# Mutational analysis of a minibinder against a PAC domain-containing protein

Target, a PAC domain-containing protein: MLENISLEETLVGYYTWNIGQNLIYLDAVAARLREFSAEKAACGIPVEDFIAQIESGSRARVAKAVYNSLTNGVFYDQEYRIQLKSGGFRWLRTTGRVLLDSDQLPIMAMGTVRDVSAGKILLM

Starting minibinder, 80 residues: PTPDQIEEARILARMLARVQEALDENGRPERIEVELIDGRQHVRITNSVGEVELLQDEGESAISFYARVMAAIKRLRDAQ

Predicted starting complex, target first:
């Protein structure tokens, strides 16, 4: 069994985004962190469904960061809370970068998602 | 149009302007014309072999419409 995993070594989820179809595909870790079924994760999920999970006060900021990455190729790195179906919250950090075709048009993005809730733990 | 519709239209226009810059820098003939009419985005894309006109559907997000525009550009590029 794992002896001790530090708070900084939580599992990393991976995603890819087909921008032309607006479908995001998730690996098993990412799907679990965002509470999407394996079926949806494999079939693709529109980016709007990800934004809808985000606590309402942060949605505009995160949407702008997505648009900025598409427009200017800026490395995407956002931290936000999502609402869990259980009624609680989970802090996520999501990173990514946009891939371009030969005419320099965005075609895909890929990146990571991590549960960073442990960094919010109060001392016991 | 609502303030949210105006903001999304502005963002889409910037995204498509960036696409036009990339096309120009890479010697592509495609031209993108964007106009907001009654809170809905209208896009016309042309090149030497054809044109495509797109109207943002009611309730369609800016990202979904952007995806349709990118697909239309690809179709026009492939037709040459």
């Amino acid at each position: 069994m794992l002896e001790n995993i530090s708070l900084e070594e939580t599992l990393v989820g991976y995603y890819t985004w087909n921008i032309g179809q607006n479908l995001i595909y998730l690996d098993a870790v990412a799907a679990r962190l965002r509470e999407f079924s394996a079926e949806k994760a494999a079939c693709g999920i529109p980016v709007e469904d990800f934004i809808a999970q985000i606590e309402s006060g942060s949605r505009a900021r995160v949407a702008k960061a997505v648009y900025n990455s598409l427009t200017n190729g800026v490395f995407y790195d956002q931290e936000y809370r999502i609402q869990l179906k259980s009624g609680g919250f989970r802090w996520l950090r999501t990173t990514g970068r946009v891939l371009l075709d030969s005419d320099q048009l965005p075609i895909m993005a890929m990146g990571t998602v991590r549960d960073v809730s442990a960094g919010k733990i109060l001392l016991m | 149009p609502t303030p949210d519709q105006i903001e999304e239209a502005r963002i889409l226009a910037r995204m498509l302007a960036r696409v036009q810059e990339a096309l120009d820098e890479n010697g592509r003939p495609e031209r993108i014309e964007v106009e907001l009419i009654d809170g809905r985005q209208h896009v016309r894309i042309t090149n030497s072999v054809g044109e495509v006109e797109l109207l943002q559907d009611e309730g369609e997000s800016a990202i979904s419409f952007y995806a349709r525009v990118m697909a239309a550009i690809k179709r026009l590029r492939d037709a040459q």

The starting binder meets the target with two helices. From helix 1, Ile11, Met15 and Arg18 lie along a target helix bearing Tyr67, Leu70 and Thr71. From helix 2, Ile63 and Tyr66 reach a hydrophobic surface that includes target Trp17, Ile19 and Val47. Both helices also touch the target loop spanning Asp101 to Pro106, whose aspartates pair with binder Arg77.

All structures and outcomes here are computed, by scoring the interfaces of predicted complexes, and none is measured. Each candidate is made from and compared with the best design so far, called the reference. Mutations are always in the binder.

## 1. Ile11→Gln

Ile11→Gln is predicted to stabilize the complex. This helix 1 position rests against target Tyr67 with either side chain, so the contacts do not explain the gain. Possibly a polar amide suits the surroundings of the tyrosine better than a branched hydrocarbon does. The candidate becomes the reference.

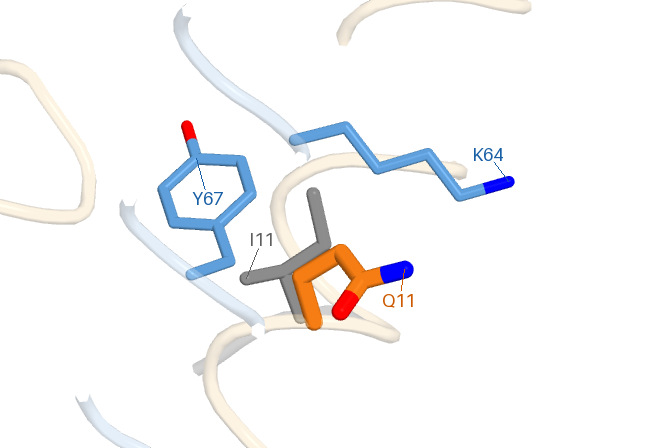
Ile11→Gln, with the old side chain in gray, the new one in orange, and target Lys64 and Tyr67 in blue. Here and below, any dashes link polar atoms that lie close in one sampled model; the text counts only contacts that most of the models share.

## 2. Met15→Phe + Gln41→Met

Met15→Phe + Gln41→Met ranks far lower and is discarded. In the reference, Met15 lies against target Tyr67 and Leu70, while Gln41, on strand 2, has no consistent partner. The candidate cannot be placed reliably on the target. Its interface location makes position 15 the likelier cause, although the pair does not separate the two effects.

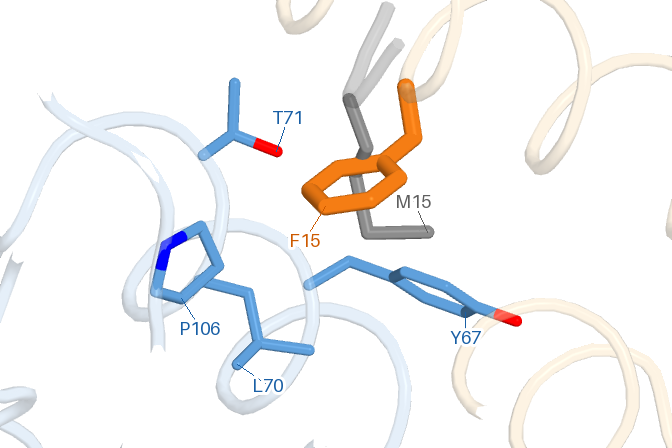
Met15→Phe beside target Tyr67, Leu70, Thr71 and Pro106.

## 3. Met15→Phe + Ala22→Arg + Ser61→Asp

With Met15→Phe + Ala22→Arg + Ser61→Asp, predicted affinity decreases. Phe15 touches target Tyr67, Asn68 and Thr71 but leaves Leu70, and Arg22 adds a hydrogen bond to target Asn72. In the binder loop, Asp61 loses the serine's hydrogen bond to target Glu48 and may repel that carboxylate. Helix 2 also exchanges some packing partners, so the cost may be shared. The reference is retained.

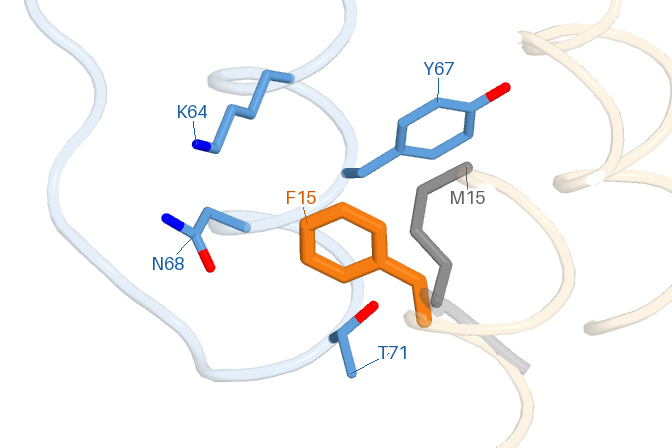
Met15→Phe near target Tyr67, Asn68 and Thr71, with the old binder overlaid on the new pose.

## 4. Met15→Phe

Alone, Met15→Phe is far inferior by the score and is not kept. The ring stays on target Leu70 and gains Thr71 and Pro106, but gives up Tyr67. In this pose, flexible methionine apparently fits the target helix better than a rigid ring does, even though the ring reaches new neighbors.

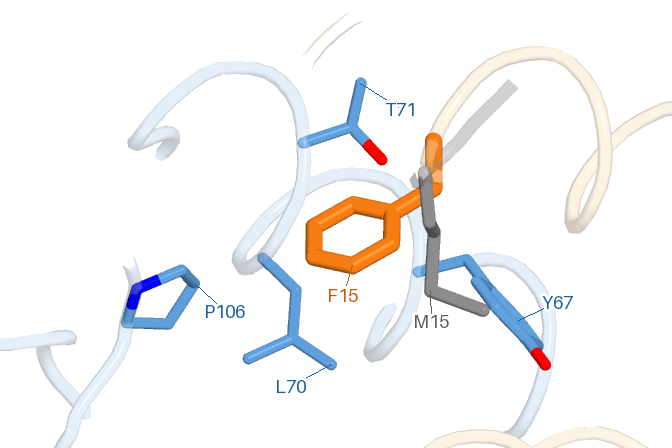
Met15→Phe with target Tyr67, Leu70, Thr71 and Pro106.

## 5. Tyr66→Phe

Tyr66→Phe ranks lower, leaving the reference unchanged. Without its hydroxyl, this helix 2 ring still meets target Leu70 but trades Ile19 for Pro106. The hydroxyl may help to orient the ring, although no hydrogen bond from it to the target is evident in this reference.

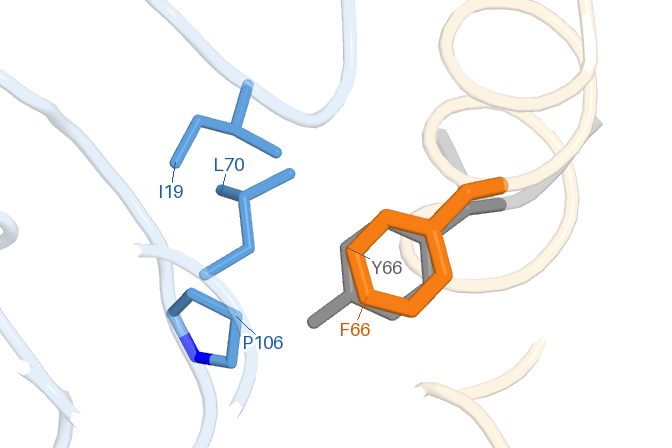
Tyr66→Phe among target Ile19, Leu70 and Pro106.

## 6. Glu8→Asp + Asn26→Glu

Glu8→Asp + Asn26→Glu is predicted to destabilize the complex severely. The shorter Asp8 loses a hydrogen bond to target Tyr67, and Glu26 loses one to the backbone of target Asp103, whose charge probably repels it. With both ends of helix 1 loosened, the pose shifts and that helix loses packing against target Leu70, Thr71 and Leu105. Neither mutation is kept.

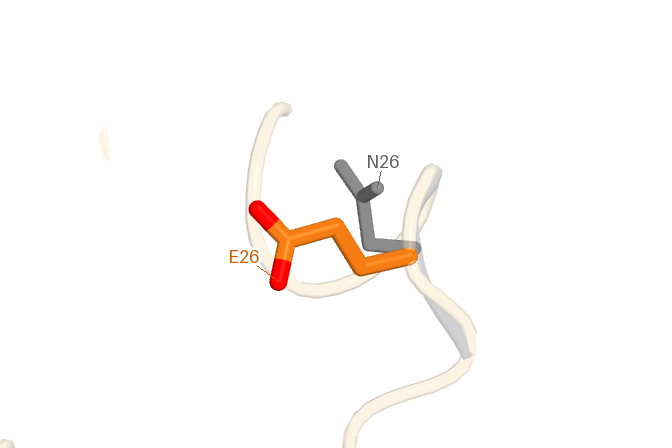
Asn26→Glu, with the old binder overlaid on the new pose and no target residue near enough to draw.

## 7. Met15→Val + Ala62→Met + Ile63→Met

Predicted affinity decreases sharply with Met15→Val + Ala62→Met + Ile63→Met. Val15 keeps target Tyr67 but falls short of Leu70. On helix 2, Met62 only grazes target Tyr67, as alanine does, and Met63 retains the isoleucine's partners. Lost reach at position 15 or added flexibility at 63 could be responsible. The reference stands.

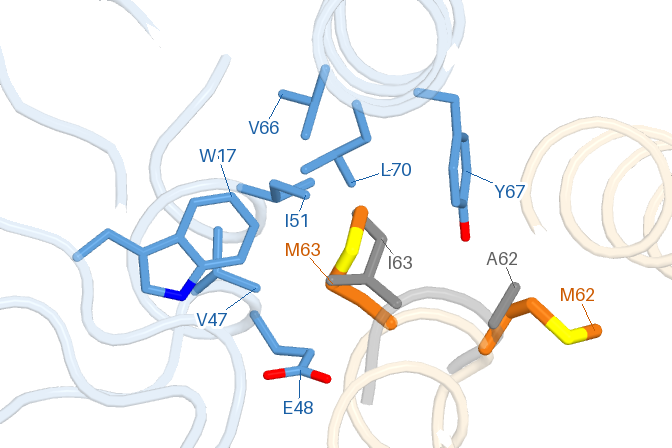
Ile63→Met and Ala62→Met amid target residues including Trp17, Val47, Val66 and Tyr67.

## 8. Tyr66→Phe + Ala67→Leu + Met70→Arg

Tyr66→Phe + Ala67→Leu + Met70→Arg ranks far lower and is dropped. No dependable binding geometry emerges. In the reference, Tyr66 touches target Ile19 and Leu70, Ala67 meets target Asn22, and Met70 covers target Leu105. Placing a charge against that leucine plausibly adds to the known cost of Phe66.

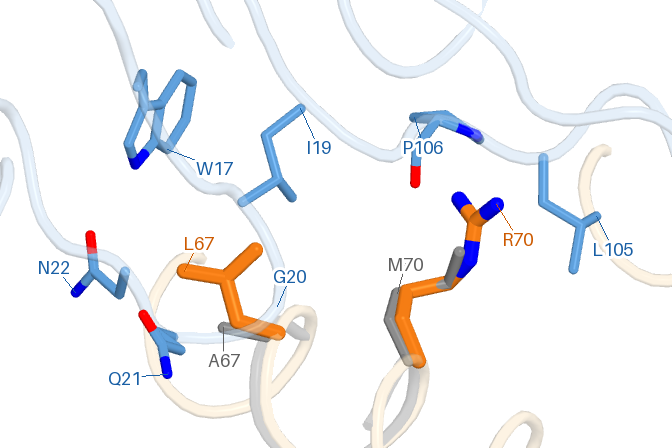
Met70→Arg and Ala67→Leu, superposed on the reference pose, near target Ile19, Asn22, Leu105 and Pro106.

## 9. Ser61→Arg + Ala62→Glu + Tyr66→Phe

By the score, Ser61→Arg + Ala62→Glu + Tyr66→Phe is greatly inferior. Arg61 touches target Glu48, yet forms no salt bridge to replace the serine's hydrogen bond. Glu62 finds no lasting partner, and Phe66 only brushes target Ile19 and Pro106. Complementary charge alone seems not to make up for these losses, and the reference remains.

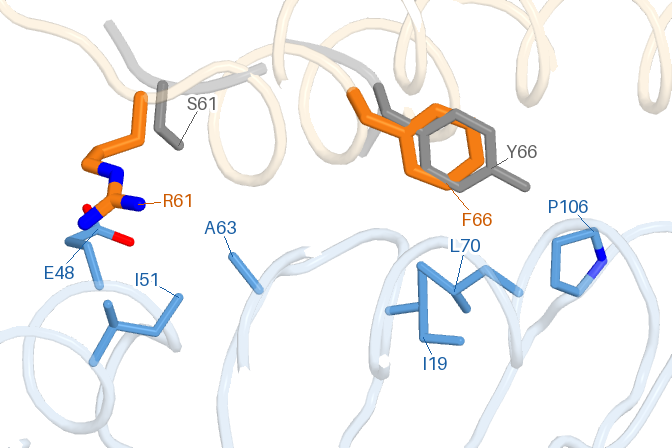
Tyr66→Phe and Ser61→Arg with target Ile19, Glu48, Leu70 and Pro106.

## 10. Glu21→Arg + Glu35→Thr + Gln41→Met

Predicted affinity increases with Glu21→Arg + Glu35→Thr + Gln41→Met, and all three are carried forward. These positions, on helix 1 and strands 1 and 2, make no persistent target contact before or after. Binder Arg18, however, gains a hydrogen bond to the backbone of target Gln104 and contact with Pro106. Reduced negative charge may suit the acidic target loop, but no single mutation can be credited.

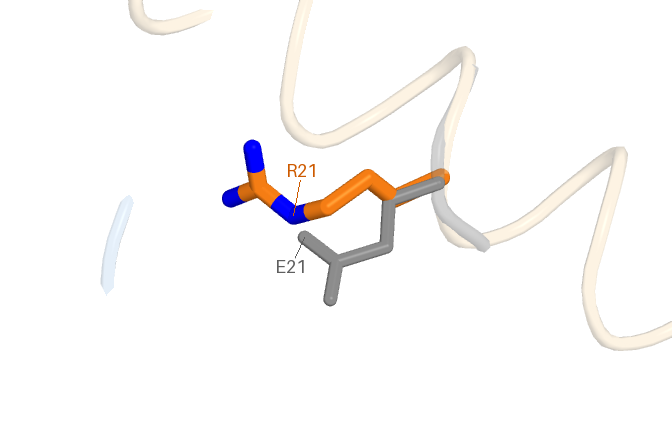
Glu21→Arg, with no target residue close enough to be shown.

## 11. Ala22→Ser + Asn26→Arg + Ser64→Ala

Ala22→Ser + Asn26→Arg + Ser64→Ala is predicted to destabilize the complex strongly and is set aside. Ser22 sits more loosely against target Gln104, and Arg26 bonds to the backbone of target Ser102 instead of Asp103. On helix 2, Ala64 cannot keep the hydrogen bond to target Glu48. Binder Arg18 also loses its newly gained contacts, suggesting a cumulative penalty.

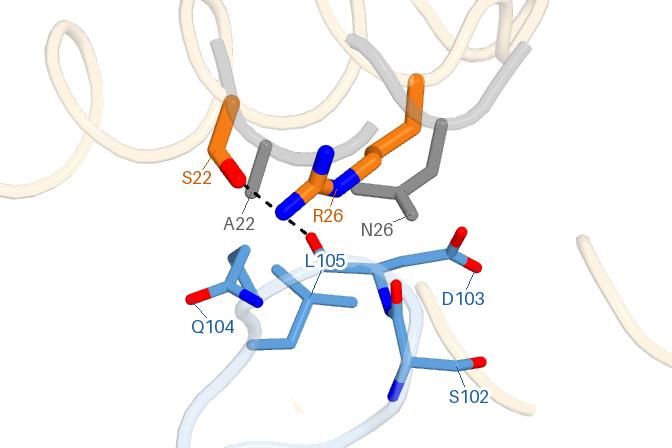
Asn26→Arg and Ala22→Ser along target Ser102, Asp103, Gln104 and Leu105.

## 12. Gln11→Met + Arg28→Tyr + Arg77→Gln

Gln11→Met + Arg28→Tyr + Arg77→Gln ranks much lower, and the reference is unchanged. The candidate's placement is too uncertain to assign contacts. Besides altering a neighbor of target Tyr67, it removes the salt bridges from binder Arg28 to target Asp103 and from binder Arg77 to target Asp101 and Asp103. Losing this electrostatic anchor is a plausible cause.

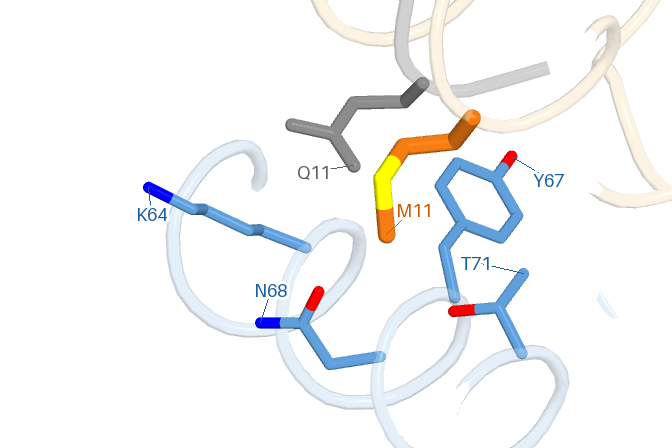
Gln11→Met near target Lys64, Tyr67, Asn68 and Thr71.

## 13. Tyr66→Phe + Met70→Arg

Tyr66→Phe + Met70→Arg brings a large decrease in predicted affinity and is rejected. The binder adopts a different pose, with Phe66 against target Arg97 to Leu99 and Met108 to Met110. Arg70 merely skims target Leu99 and Leu100. The nonpolar surface of target Leu105 and Pro106, covered by Met70 in the reference, probably accommodates a charge poorly.

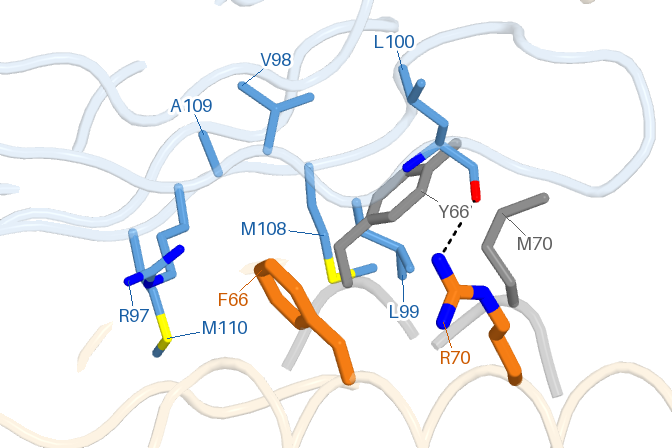
Tyr66→Phe and Met70→Arg by target Arg97 to Leu100 and Met108 to Met110, with the old binder overlaid on the new pose.

## 14. Leu23→Trp + Arg28→Lys + Ala67→Leu

Leu23→Trp + Arg28→Lys + Ala67→Leu is superior by the score and becomes the reference. Leu67 keeps target Asn22 and extends to Ile19, whereas Trp23 leaves target Leu105 and Lys28 lacks the salt bridge to target Asp103.

The pose also shifts. Binder Asp4 now pairs with target Lys64, and Glu8 lies against target Tyr67, bonding to it through its own backbone. Met15 moves off target Tyr67 and Leu70. The gain may reflect this new seating as much as any one side chain.

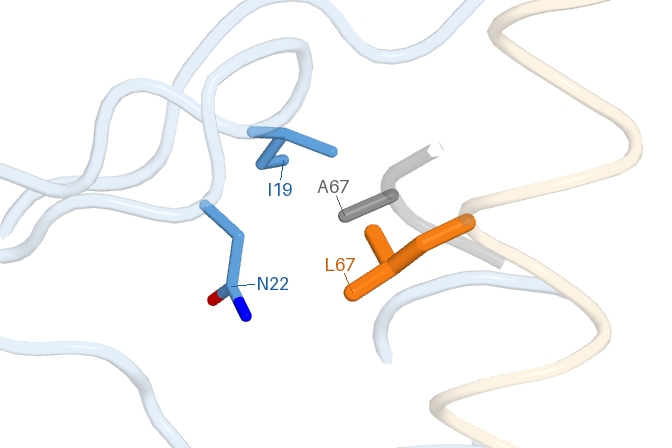
Ala67→Leu beside target Ile19 and Asn22.

## 15. Met15→Ile

Met15→Ile ranks lower and is not adopted. Both side chains touch target Thr71, and binder Tyr66 even gains target Pro106, so the contacts leave the decline unexplained. A β-branched side chain may fit this helical position less well, as may also be true of the earlier valine.

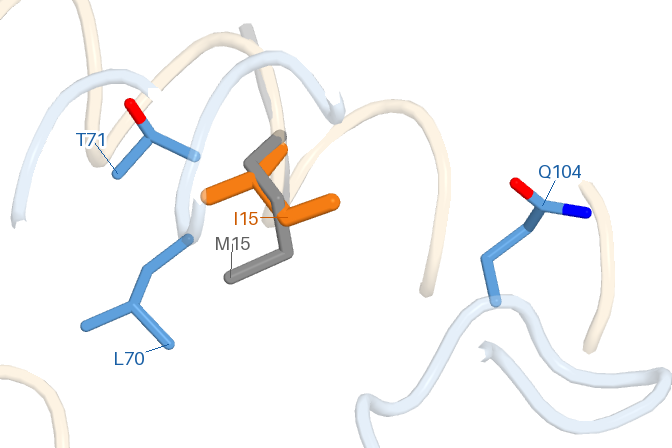
Met15→Ile near target Leu70, Thr71 and Gln104.

## 16. Arg18→Val + Tyr66→Arg

A large destabilization is predicted for Arg18→Val + Tyr66→Arg, which yields no trustworthy pose. In the reference, Arg18 bonds to the backbone of target Thr71, while Tyr66 nestles among target Tyr67, Leu70 and Thr71 and bonds to the Leu70 backbone. Valine has no side-chain donor and arginine no aromatic ring, so both anchors are probably compromised. The reference is kept.

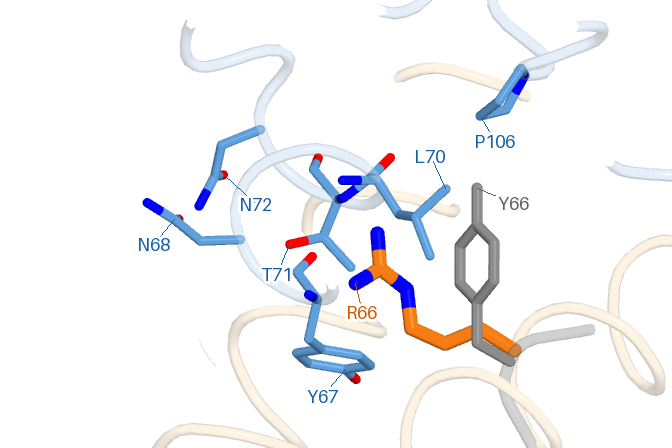
Tyr66→Arg, superposed on the reference pose, with target Tyr67, Leu70, Thr71 and Pro106.

## 17. Val19→Glu + Ala22→Val

Val19→Glu + Ala22→Val is far inferior by the score and is discarded. On helix 1, Val22 keeps the alanine's contacts with target Asp103 and Gln104, but Glu19 largely loses the packing against target Gln104 and Leu105. An acid likely suits neither that leucine nor the nearby aspartate, though added bulk at position 22 may contribute.

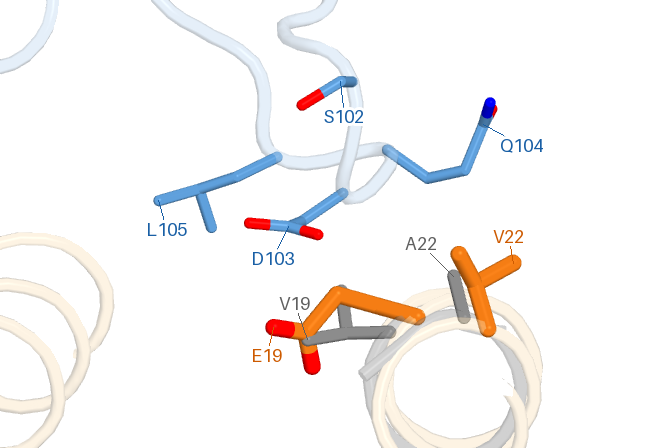
Val19→Glu and Ala22→Val facing target Ser102 to Leu105.

## 18. Val19→Lys + Ile63→Trp + Arg77→Asn

With Val19→Lys + Ile63→Trp + Arg77→Asn, predicted affinity decreases steeply. Lys19 bonds to the backbone of target Gln104 but leaves Leu105, and Trp63 adds target Val47 to its partners. Asn77 forfeits the salt bridges to target Asp101 and Asp103. The weaker hold on the loop appears to outweigh the new contacts, and the reference stands.

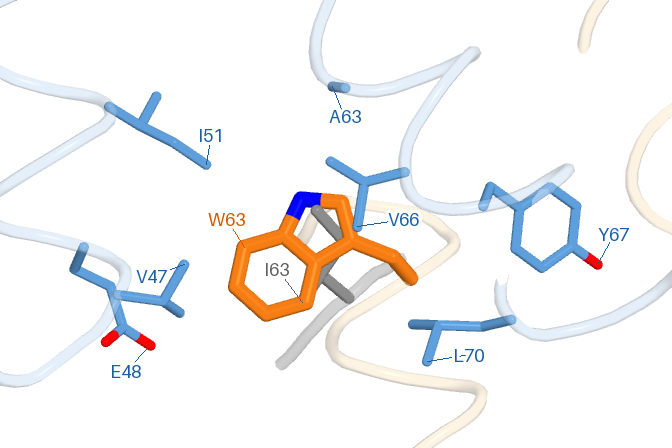
Ile63→Trp among target residues including Val47, Ala63, Val66 and Tyr67.

## 19. Met15→Phe + Trp23→Leu

Met15→Phe + Trp23→Leu ranks higher and becomes the reference. Phe15 keeps target Thr71 and adds Pro106, while the restored Leu23 settles against target Asp103. Binder Tyr66 and Met70 also close onto target Pro106, and Asn26 bonds to the backbone of target Ser102.

Unlike in candidate 4, position 15 has no contact with target Tyr67 left to lose, which may be why the ring is now accepted. Its effect cannot be separated from the reversion at position 23.

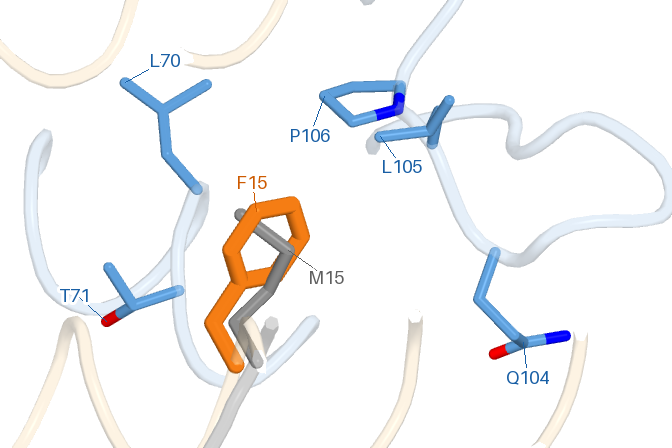
Met15→Phe with target Leu70, Thr71 and Gln104 to Pro106.

## Final design and target preferences

Candidate 19 is the best overall, ranking far higher than the start, with a confidently predicted interface. It carries Ile11→Gln + Met15→Phe + Glu21→Arg + Arg28→Lys + Glu35→Thr + Gln41→Met + Ala67→Leu.

Final sequence: PTPDQIEEARQLARFLARVQRALDENGKPERIEVTLIDGRMHVRITNSVGEVELLQDEGESAISFYLRVMAAIKRLRDAQ

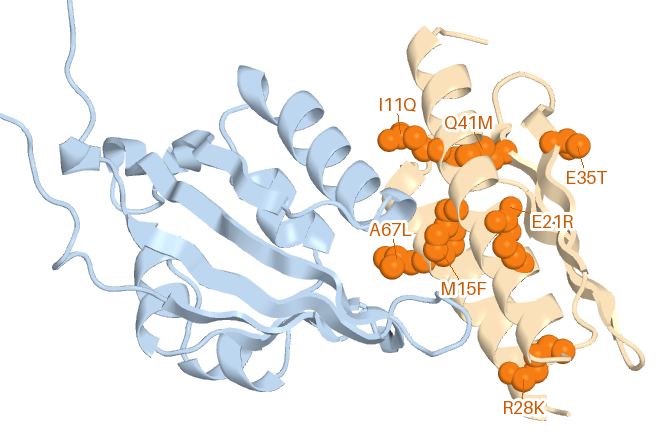
The final complex, with the target in pale blue, the binder in pale orange, and side chains that differ from the start as orange spheres.

The predictions favor a largely hydrophobic center over target Tyr67, Leu70, Thr71, Leu105 and Pro106. The binder supplies Tyr66, with both ring and hydroxyl, supported by nonpolar Val19, Ile63, Leu67 and Met70. At position 11, glutamine is preferred to isoleucine. Position 15 depends on context: methionine is favored in the early pose, and phenylalanine is accepted in the shifted one, together with Leu23.

Around this center, the favored designs offer matching polar groups. Binder Arg77, Lys28 and Asn26 engage the acidic target loop, Arg18 bonds to the target backbone, and Asp4 pairs with target Lys64. The predictions disfavor candidates that put acids against that loop, place charges at binder positions 19, 66 or 70, introduce β-branching at 15, remove Arg77, or give up serine hydrogen bonds to target Glu48. Most of these trends rest on combined mutations, and only positions 11, 15 and 66 are tested alone.